# A nanobody on a HAD family hydrolase: reading the interface

## The surface being covered

What does the binder have to cover? The target is a HAD family hydrolase from Rhizobium, possibly one domain of it. The surface in question combines a helical patch, part greasy and part polar, with a broad rim rich in arginine. The binder is a nanobody, which meets it mainly through its three CDR loops.

Target sequence: MLKWMIFDADGVLVDSELVAAVVLTEQLTKAGVAISGQFVRSCLMGRTRTGVERILRRYFQFIVPSTFWESYYIERACRFEKELAIVPEAANCIQAFRDKGIKTVVATDASQSKVSRNFEIVGLTAMFDFPIISGAALATSKRSKTYFARVLELLNVDAEECAFIDDRCFSARNAMHMGIRSYGYVGPGAHGDSLRFSKANIPMILNLGDLVQIASCD

Starting nanobody: EVQLVESGGGLVQPGGSLRLSCAASGRTLSDSVMGWFRQAPGQEREFVALIYPGDGSTDYSDSAKGRFTISRDNAKNTVYLQMNSLKPEDTGVYFCAAVSTDPDDDEYWGQGTQVTVSS

In silico complex, binder last:
Amino acid sequence: MLKWMIFDADGVLVDSELVAAVVLTEQLTKAGVAISGQFVRSCLMGRTRTGVERILRRYFQFIVPSTFWESYYIERACRFEKELAIVPEAANCIQAFRDKGIKTVVATDASQSKVSRNFEIVGLTAMFDFPIISGAALATSKRSKTYFARVLELLNVDAEECAFIDDRCFSARNAMHMGIRSYGYVGPGAHGDSLRFSKANIPMILNLGDLVQIASCD
Amino acid sequence: EVQLVESGGGLVQPGGSLRLSCAASGRTLSDSVMGWFRQAPGQEREFVALIYPGDGSTDYSDSAKGRFTISRDNAKNTVYLQMNSLKPEDTGVYFCAAVSTDPDDDEYWGQGTQVTVSS
């Protein structure tokens, strides 16, 4: 019996990664970098600051100025206030699980404060049955099975009693390897890991409205 | 070990055509953004063309648009650059590159192939 549905936030419930990619592309273009939004979305989003700087230096001959990131974060926060949107069907999806008596929680590598603010902006704050489980707060990340072991411990459940959805394949794969029924989100706002999900034999969800039926089947 | 090996470079007259190939080994790169960059003598390396995994969408530099076509054959783990209407300013070393969409994966470069456009 499914007891918990675990959601990623960015790229699954809110379109924050899409908005962030638009802002990064604009800031790089203003700085004179000949870079497309598609490259930013595909190759830069999700990387560390240092990783992004390395790619920009190596592939675009751009050395990131010392003030660049603070300007980016300020503009990104401003853009979230104006343009951040809920992913289609996200609220309905969460409510459908709760209507079946299945509890809901968020698992994220982002800071608790970032995700909480984004949920306030889009109206999702009151829809979960447990505090946001941030990898940063646990000194681990979804890149490690340790994160998912910690999630199971915090929820006091067996892996078979949980399902998980993320738009990043490494995350869904690690949950799957812990025995958690795992899904890849590939619809609007997602990072775009469909080829990786396919290679890992992770079921893909295009429309969050379909998830409750698919994940609730025994 | 991942290796990218370019071929197909050479000397060609203005207006001519060349087809560059980049064979990848050591790992399947079908889930990476693949591309071509070039470096003229005394210049910085510049972007030429990119091809994305999945839908196969492409980006081209302004100088390449309309003359060059990037394509990939995932079965052969190979990316191609068809270069038509070549100009002397296209002269340089052409590098194949792979940038993973997984932030934990490395980026890879080939050693380059020389293209020389002169009469």

Residues are numbered sequentially along each chain shown. Structures and outcomes alike are computed here; no assay stands behind them.

How does the starting design sit? In CDR2, Y52 lies over the target's Q38, F39 and S42, while L50 packs on F39. In CDR3, V99 reaches F39, C43 and Y59. Around them, the binder's acids face the target's positive charges: D31 pairs with R196 and K199, D104 with R143, and E107 with R47, R54 and R58.

## The CDR2 turn and the start of CDR3

Problem: G54 in CDR2 only grazes the target's L195. S100 in CDR3 hydrogen-bonds to R47 through its backbone and also to R196. Should G54E+S100V be avoided?

Solution: Yes, predicted binding drops sharply, and the working design stays as it was. The model finds no confident placement, so there are no new contacts to read. Valine's side chain cannot hydrogen-bond to R196 as serine can, which may contribute, but the two replacements are not separated.

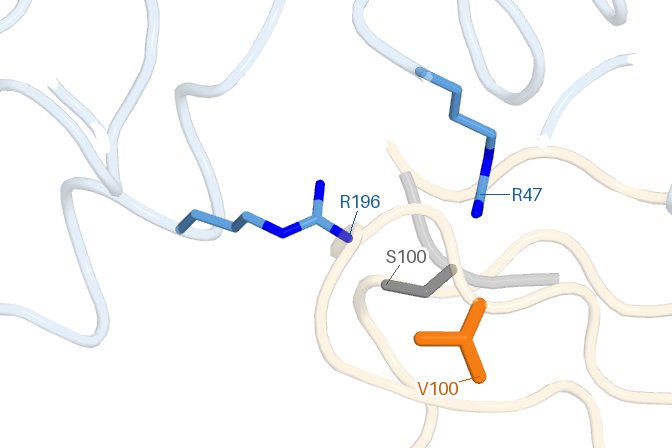
S100V in close-up, with the old side chain gray, the new one orange and the target's R47 and R196 blue. Throughout, dashed lines are the polar contacts of just the one model drawn; the text counts only contacts that most of the models share.

Problem: G54 is replaced again, this time along with T101. In CDR3, T101 packs on the target's S42, hydrogen-bonds to R168 through its backbone, and bonds to R196. How would G54V+T101E change the interaction with the target?

Solution: It would weaken it greatly, by prediction, so neither replacement is kept. Again no trustworthy pose emerges. Glutamate's charge should suit nearby arginines, so charge alone does not explain the loss; its extra bulk might, as might the valine at 54.

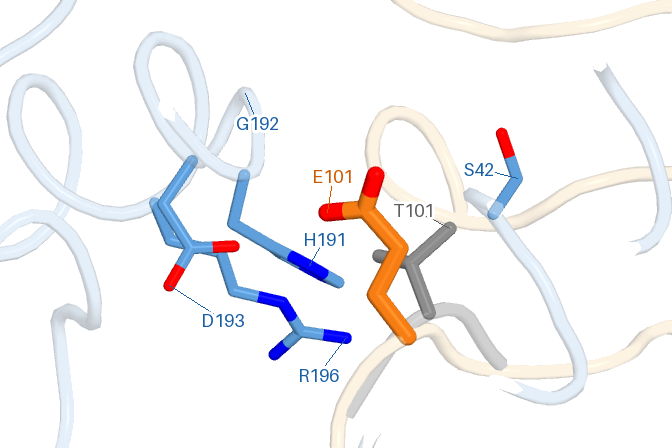
T101E in close-up, with the target's S42, H191, G192, D193 and R196.

## The middle of CDR3

Problem: D104 packs on the target's R143 and forms a salt bridge with it. Its neighbor D105 has only marginal contact with R47 and R196. We are deciding which designs to keep: should D104S+D105E bind worse than the working design?

Solution: No, it is predicted to bind better, and both replacements carry forward. S104 keeps a hydrogen bond to R143 in place of the salt bridge, and E105 gains a backbone hydrogen bond to R47, while T101 loses its backbone bond to R168. These contacts do not clearly explain the gain. E105 does keep a negative charge near the arginines, on a longer side chain.

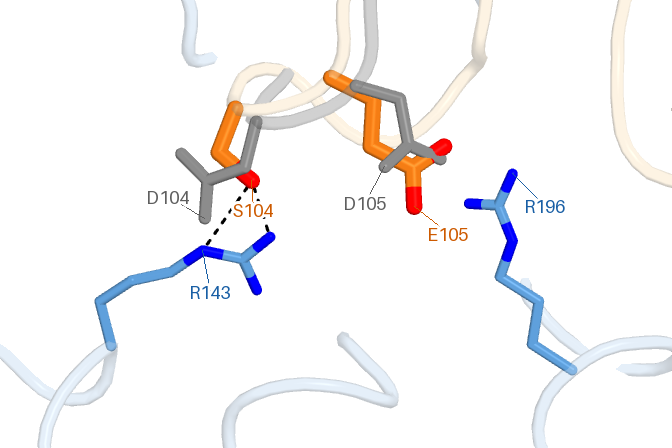
D105E and D104S in close-up, with the target's R143 and R196.

Problem: In the new working design, T101 packs on the target's S42, bonds to H191 through its backbone, and still bonds to R196. Should T101S be avoided?

Solution: Yes, binding is predicted to drop. S101 keeps the bond to R196, and its backbone now bonds to R168 instead of H191, but the packing on S42 is gone. V99 also stops packing on F39. Serine lacks threonine's methyl group, so lost packing is a likely reason. T101 stays.

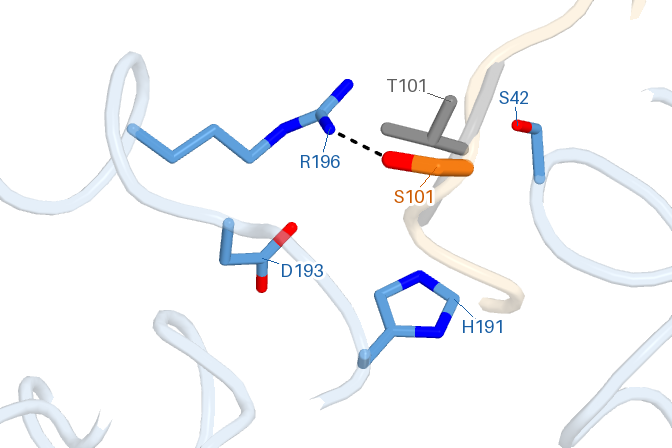
T101S in close-up, with the target's S42, H191, D193 and R196.

## CDR2 over the helical patch, with CDR3 alongside

Problem: P53 in CDR2 just brushes the target's L195, and E105 in CDR3 bonds to R47 through its backbone. How would P53L+E105T change the interaction with the target?

Solution: It would weaken it severely, according to the model, and the working design is unchanged. No confident pose is left to inspect. Threonine removes a negative charge from an arginine-rich area, a plausible cost, though P53L could share the blame.

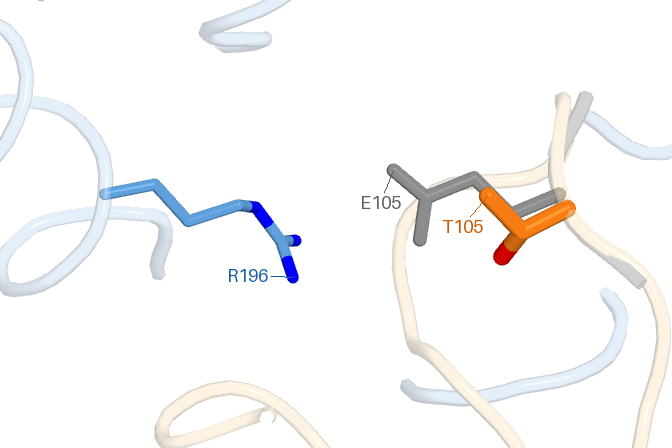
E105T in close-up, with the target's R196.

Problem: Y52 in CDR2 packs on the target's Q38, F39 and S42, and its side chain hydrogen-bonds to S36 and to the backbone of F39. If we are choosing designs to keep, should Y52T bind worse than the working design?

Solution: Yes, far worse, by prediction; Y52 is retained. The complex can no longer be placed with confidence. Threonine still has a hydroxyl but no aromatic ring, so the loss of broad packing is the likelier cause.

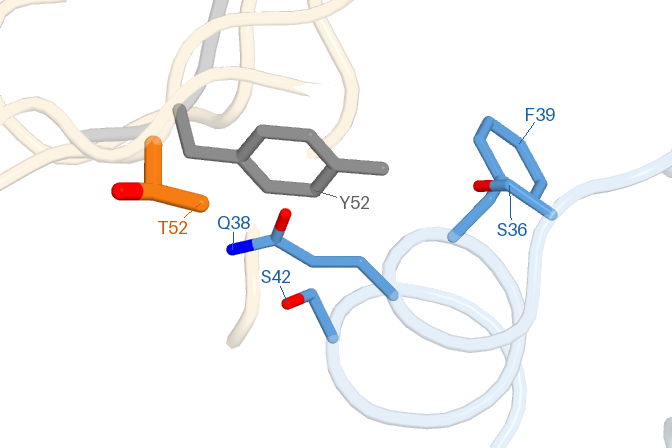
Y52T in close-up, with the target's S36, Q38, F39 and S42.

Problem: P53 again makes only slight contact with the target's L195, while D59, also in CDR2, hydrogen-bonds to S36. Should P53G+D59Y be avoided?

Solution: Yes, the predicted loss of binding is large, and neither replacement is adopted. The model offers no reliable pose. Tyrosine is much bulkier than aspartate and may not fit in its place, but the glycine at 53 came with it, so the cause is unresolved.

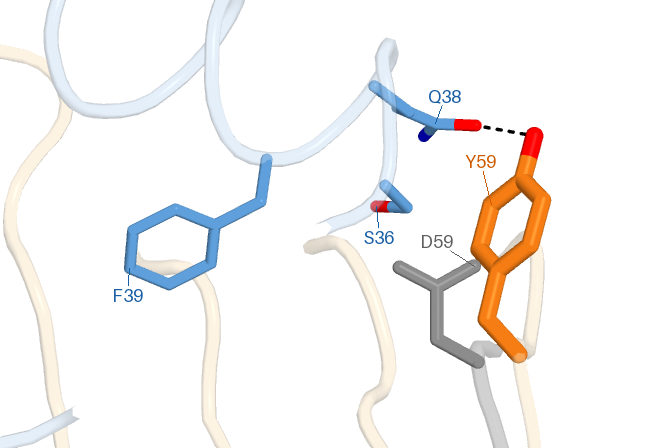
D59Y in close-up, with the target's S36, Q38 and F39.

## The CDR3 core and the base of CDR1

Problem: V99 packs on the target's F39, C43 and Y59, and P103 packs on G46 and R47. How would V99I+P103R change the interaction with the target?

Solution: It is expected to weaken it, so the working design stands. I99 keeps all three of V99's contacts. R103 packs on G46 and F170 but lies close to R168, a like charge. D102 gains packing on R196, while S100 loses its bond there. Repulsion at R103 is a reasonable suspect, though the pair was tried only together.

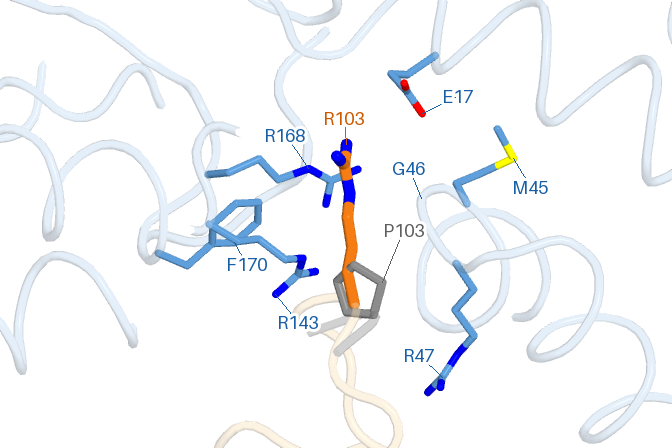
P103R in close-up, with the target's E17, M45, G46, R47, R143, R168 and F170.

Problem: V33 in CDR1 packs on the target's C43. We need to decide whether to keep V33P: should it bind worse than the working design?

Solution: Yes, much worse, as predicted, and V33 is kept. No confident pose remains. Proline is also nonpolar, so polarity is not the issue; its rigid ring may disturb the loop's backbone.

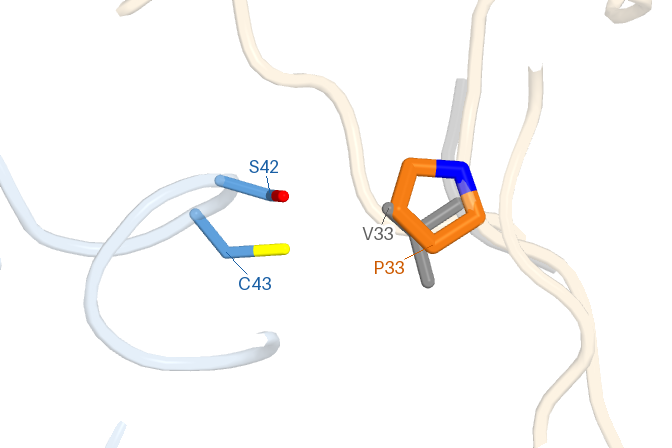
V33P in close-up, with the target's S42 and C43.

## CDR2 revisited, then the rim of CDR1

Problem: Y52 still packs on the target's Q38, F39 and S42, with hydrogen bonds to S36 and the backbone of F39. Should Y52Q be avoided?

Solution: Yes, predicted binding falls steeply, and Y52 remains. Once more the placement is lost. Glutamine is polar and fairly long but not aromatic, which again points to the ring.

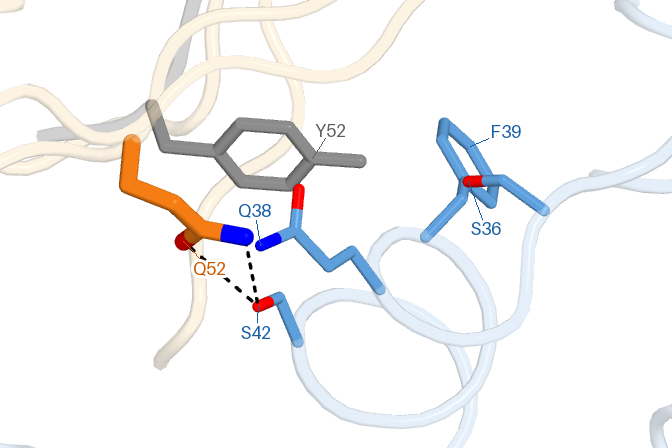
Y52Q in close-up, with the target's S36, Q38, F39 and S42.

Problem: S30 in CDR1 hydrogen-bonds to the target's K199, and Y108 in CDR3 bonds to Y59 through its backbone. How would S30Q+Y108K change the interaction with the target?

Solution: It would likely weaken it, and neither replacement is carried forward. Q30 only grazes L195 and K199, and K108 only grazes Y59, so both hydrogen bonds disappear. Elsewhere D31 packs on L195, D106 forms a salt bridge with R54, and E107 packs on R54. These gains apparently do not compensate, and the two replacements cannot be told apart.

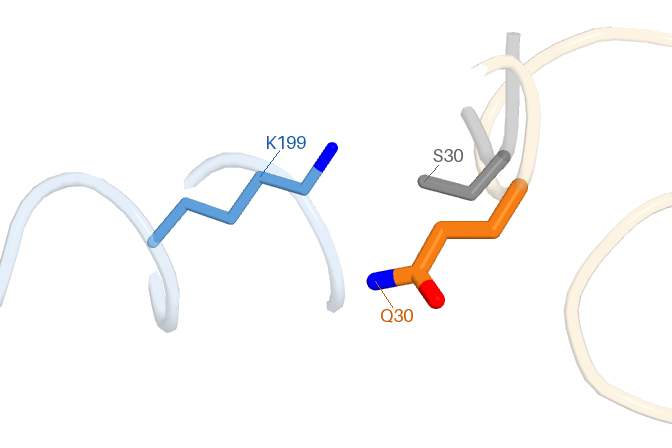
S30Q in close-up, with the target's K199.

Problem: T28 in CDR1 has no steady contact with the target. In choosing what to keep, should we expect T28D to bind worse than the working design?

Solution: No, it is predicted to bind better, and T28D joins the working design. D28 forms a salt bridge with K199, the likely reason: an acid now faces a lysine where nothing was engaged before. D31 also packs on L195 and W109 on R58, although R27 comes near R196, a like charge.

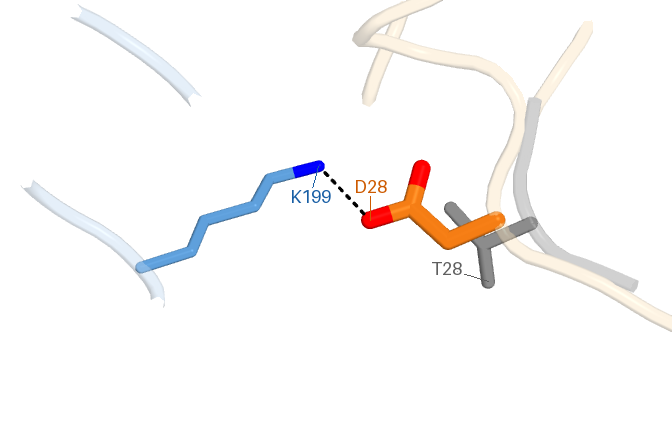
T28D in close-up, with the target's K199.

## The greasy center and its charged edge

Problem: L50 in CDR2 packs on the target's F39, and V99 in CDR3 packs on F39, C43 and Y59. Should L50A+V99A be avoided?

Solution: Yes, a large drop in binding is predicted, and both residues stay. No confident pose survives. Alanine is smaller than either residue, so lost greasy contact is a fair inference, shared between the two positions.

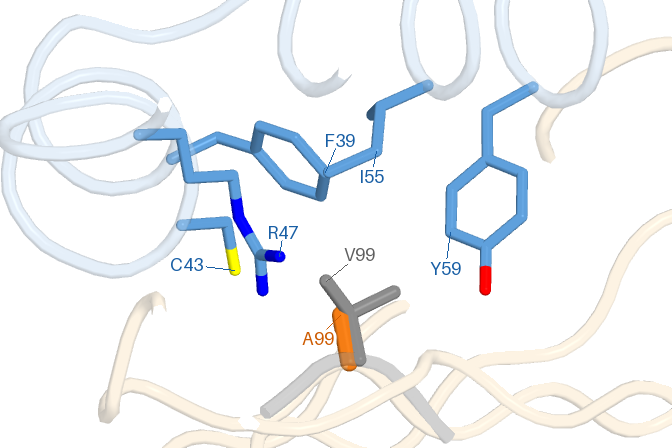
V99A in close-up, with the target's F39, C43, R47, I55 and Y59.

Problem: D102 in CDR3 lies near the target's R47, F170, R173 and R196 without firm contact. How would D102V change the interaction with the target?

Solution: It would weaken it greatly, by prediction, and D102 is kept. Here a pose survives: V102 packs on F170 and R196. However, V99 no longer packs on F39, and E105 loses a salt bridge with R196. Removing a negative charge among arginines probably costs more than the new packing returns.

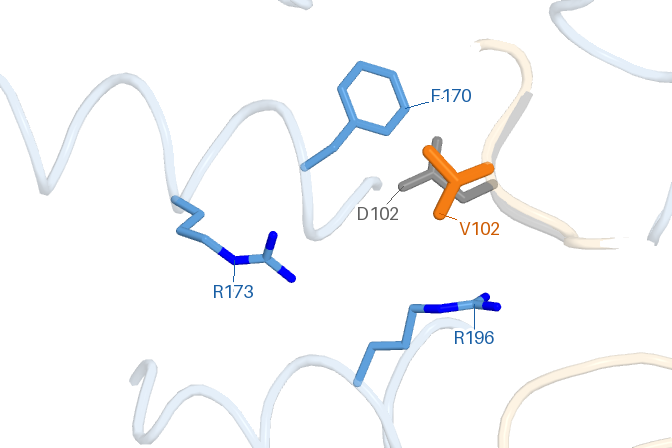
D102V in close-up, with the target's F170, R173 and R196.

Problem: V33 packs on the target's C43; Y52 packs on Q38, F39 and S42 and bonds to S36 and the backbone of F39. Deciding once more what to keep, should V33T+Y52L bind worse than the working design?

Solution: Yes, far worse, the model predicts, so the working design is unchanged. No pose can be trusted. Leucine is greasy but has neither tyrosine's ring nor its hydroxyl, a likely part of the loss; V33T's share is unknown.

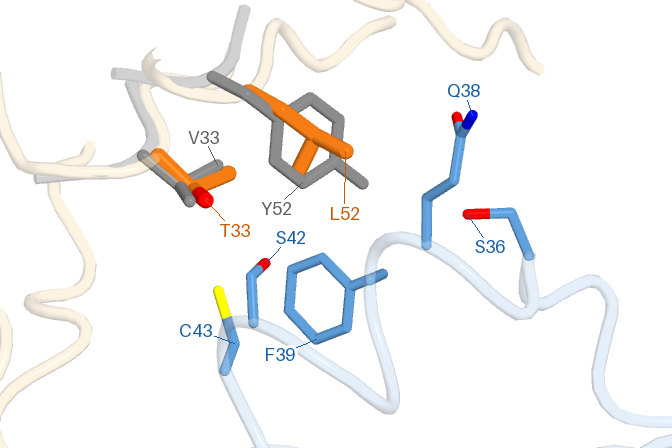
Y52L and V33T in close-up, with the target's S36, Q38, F39, S42 and C43.

## The whole interface

Which design comes out best? It is the starting nanobody with T28D, D104S and D105E, predicted to bind far better than the start, with moderate confidence in its interface.

Final nanobody: EVQLVESGGGLVQPGGSLRLSCAASGRDLSDSVMGWFRQAPGQEREFVALIYPGDGSTDYSDSAKGRFTISRDNAKNTVYLQMNSLKPEDTGVYFCAAVSTDPSEDEYWGQGTQVTVSS

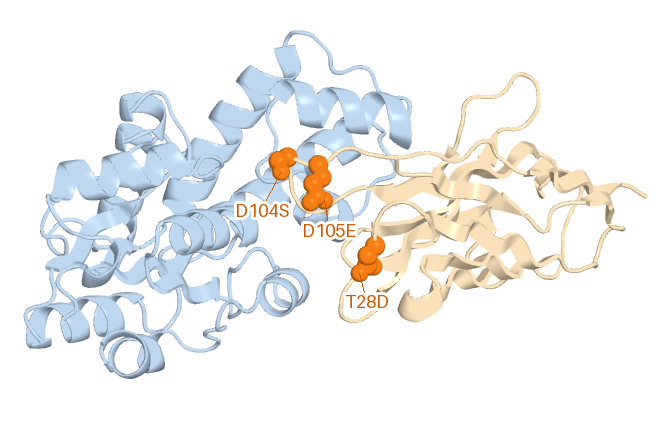
The whole final complex, target pale blue and binder pale orange, with the side chains that differ from the start shown as orange spheres.

What does this target want from a binder? The predictions favor an aromatic residue with a hydroxyl at Y52, over the target's F39: threonine and glutamine each fail there alone, and leucine fails alongside V33T. Beside it, they favor keeping V33 and avoiding proline. L50 and V99 appear to need more bulk than alanine, though they were shrunk only together. T101 is better than serine.

Around that center, the rim favors acids. D28 suits K199, and D102 should not become a greasy valine. E105 fits the same pattern, but its gain came with D104S and its loss with P53L. A new positive charge near R168, as in P103R, looks unwise, though V99I came with it. Replacements at G54, P53 and D59 also fared badly, always in company, so caution there is provisional. D31 and E107 make salt bridges that were never tested by replacement; keeping them is sensible, not proven.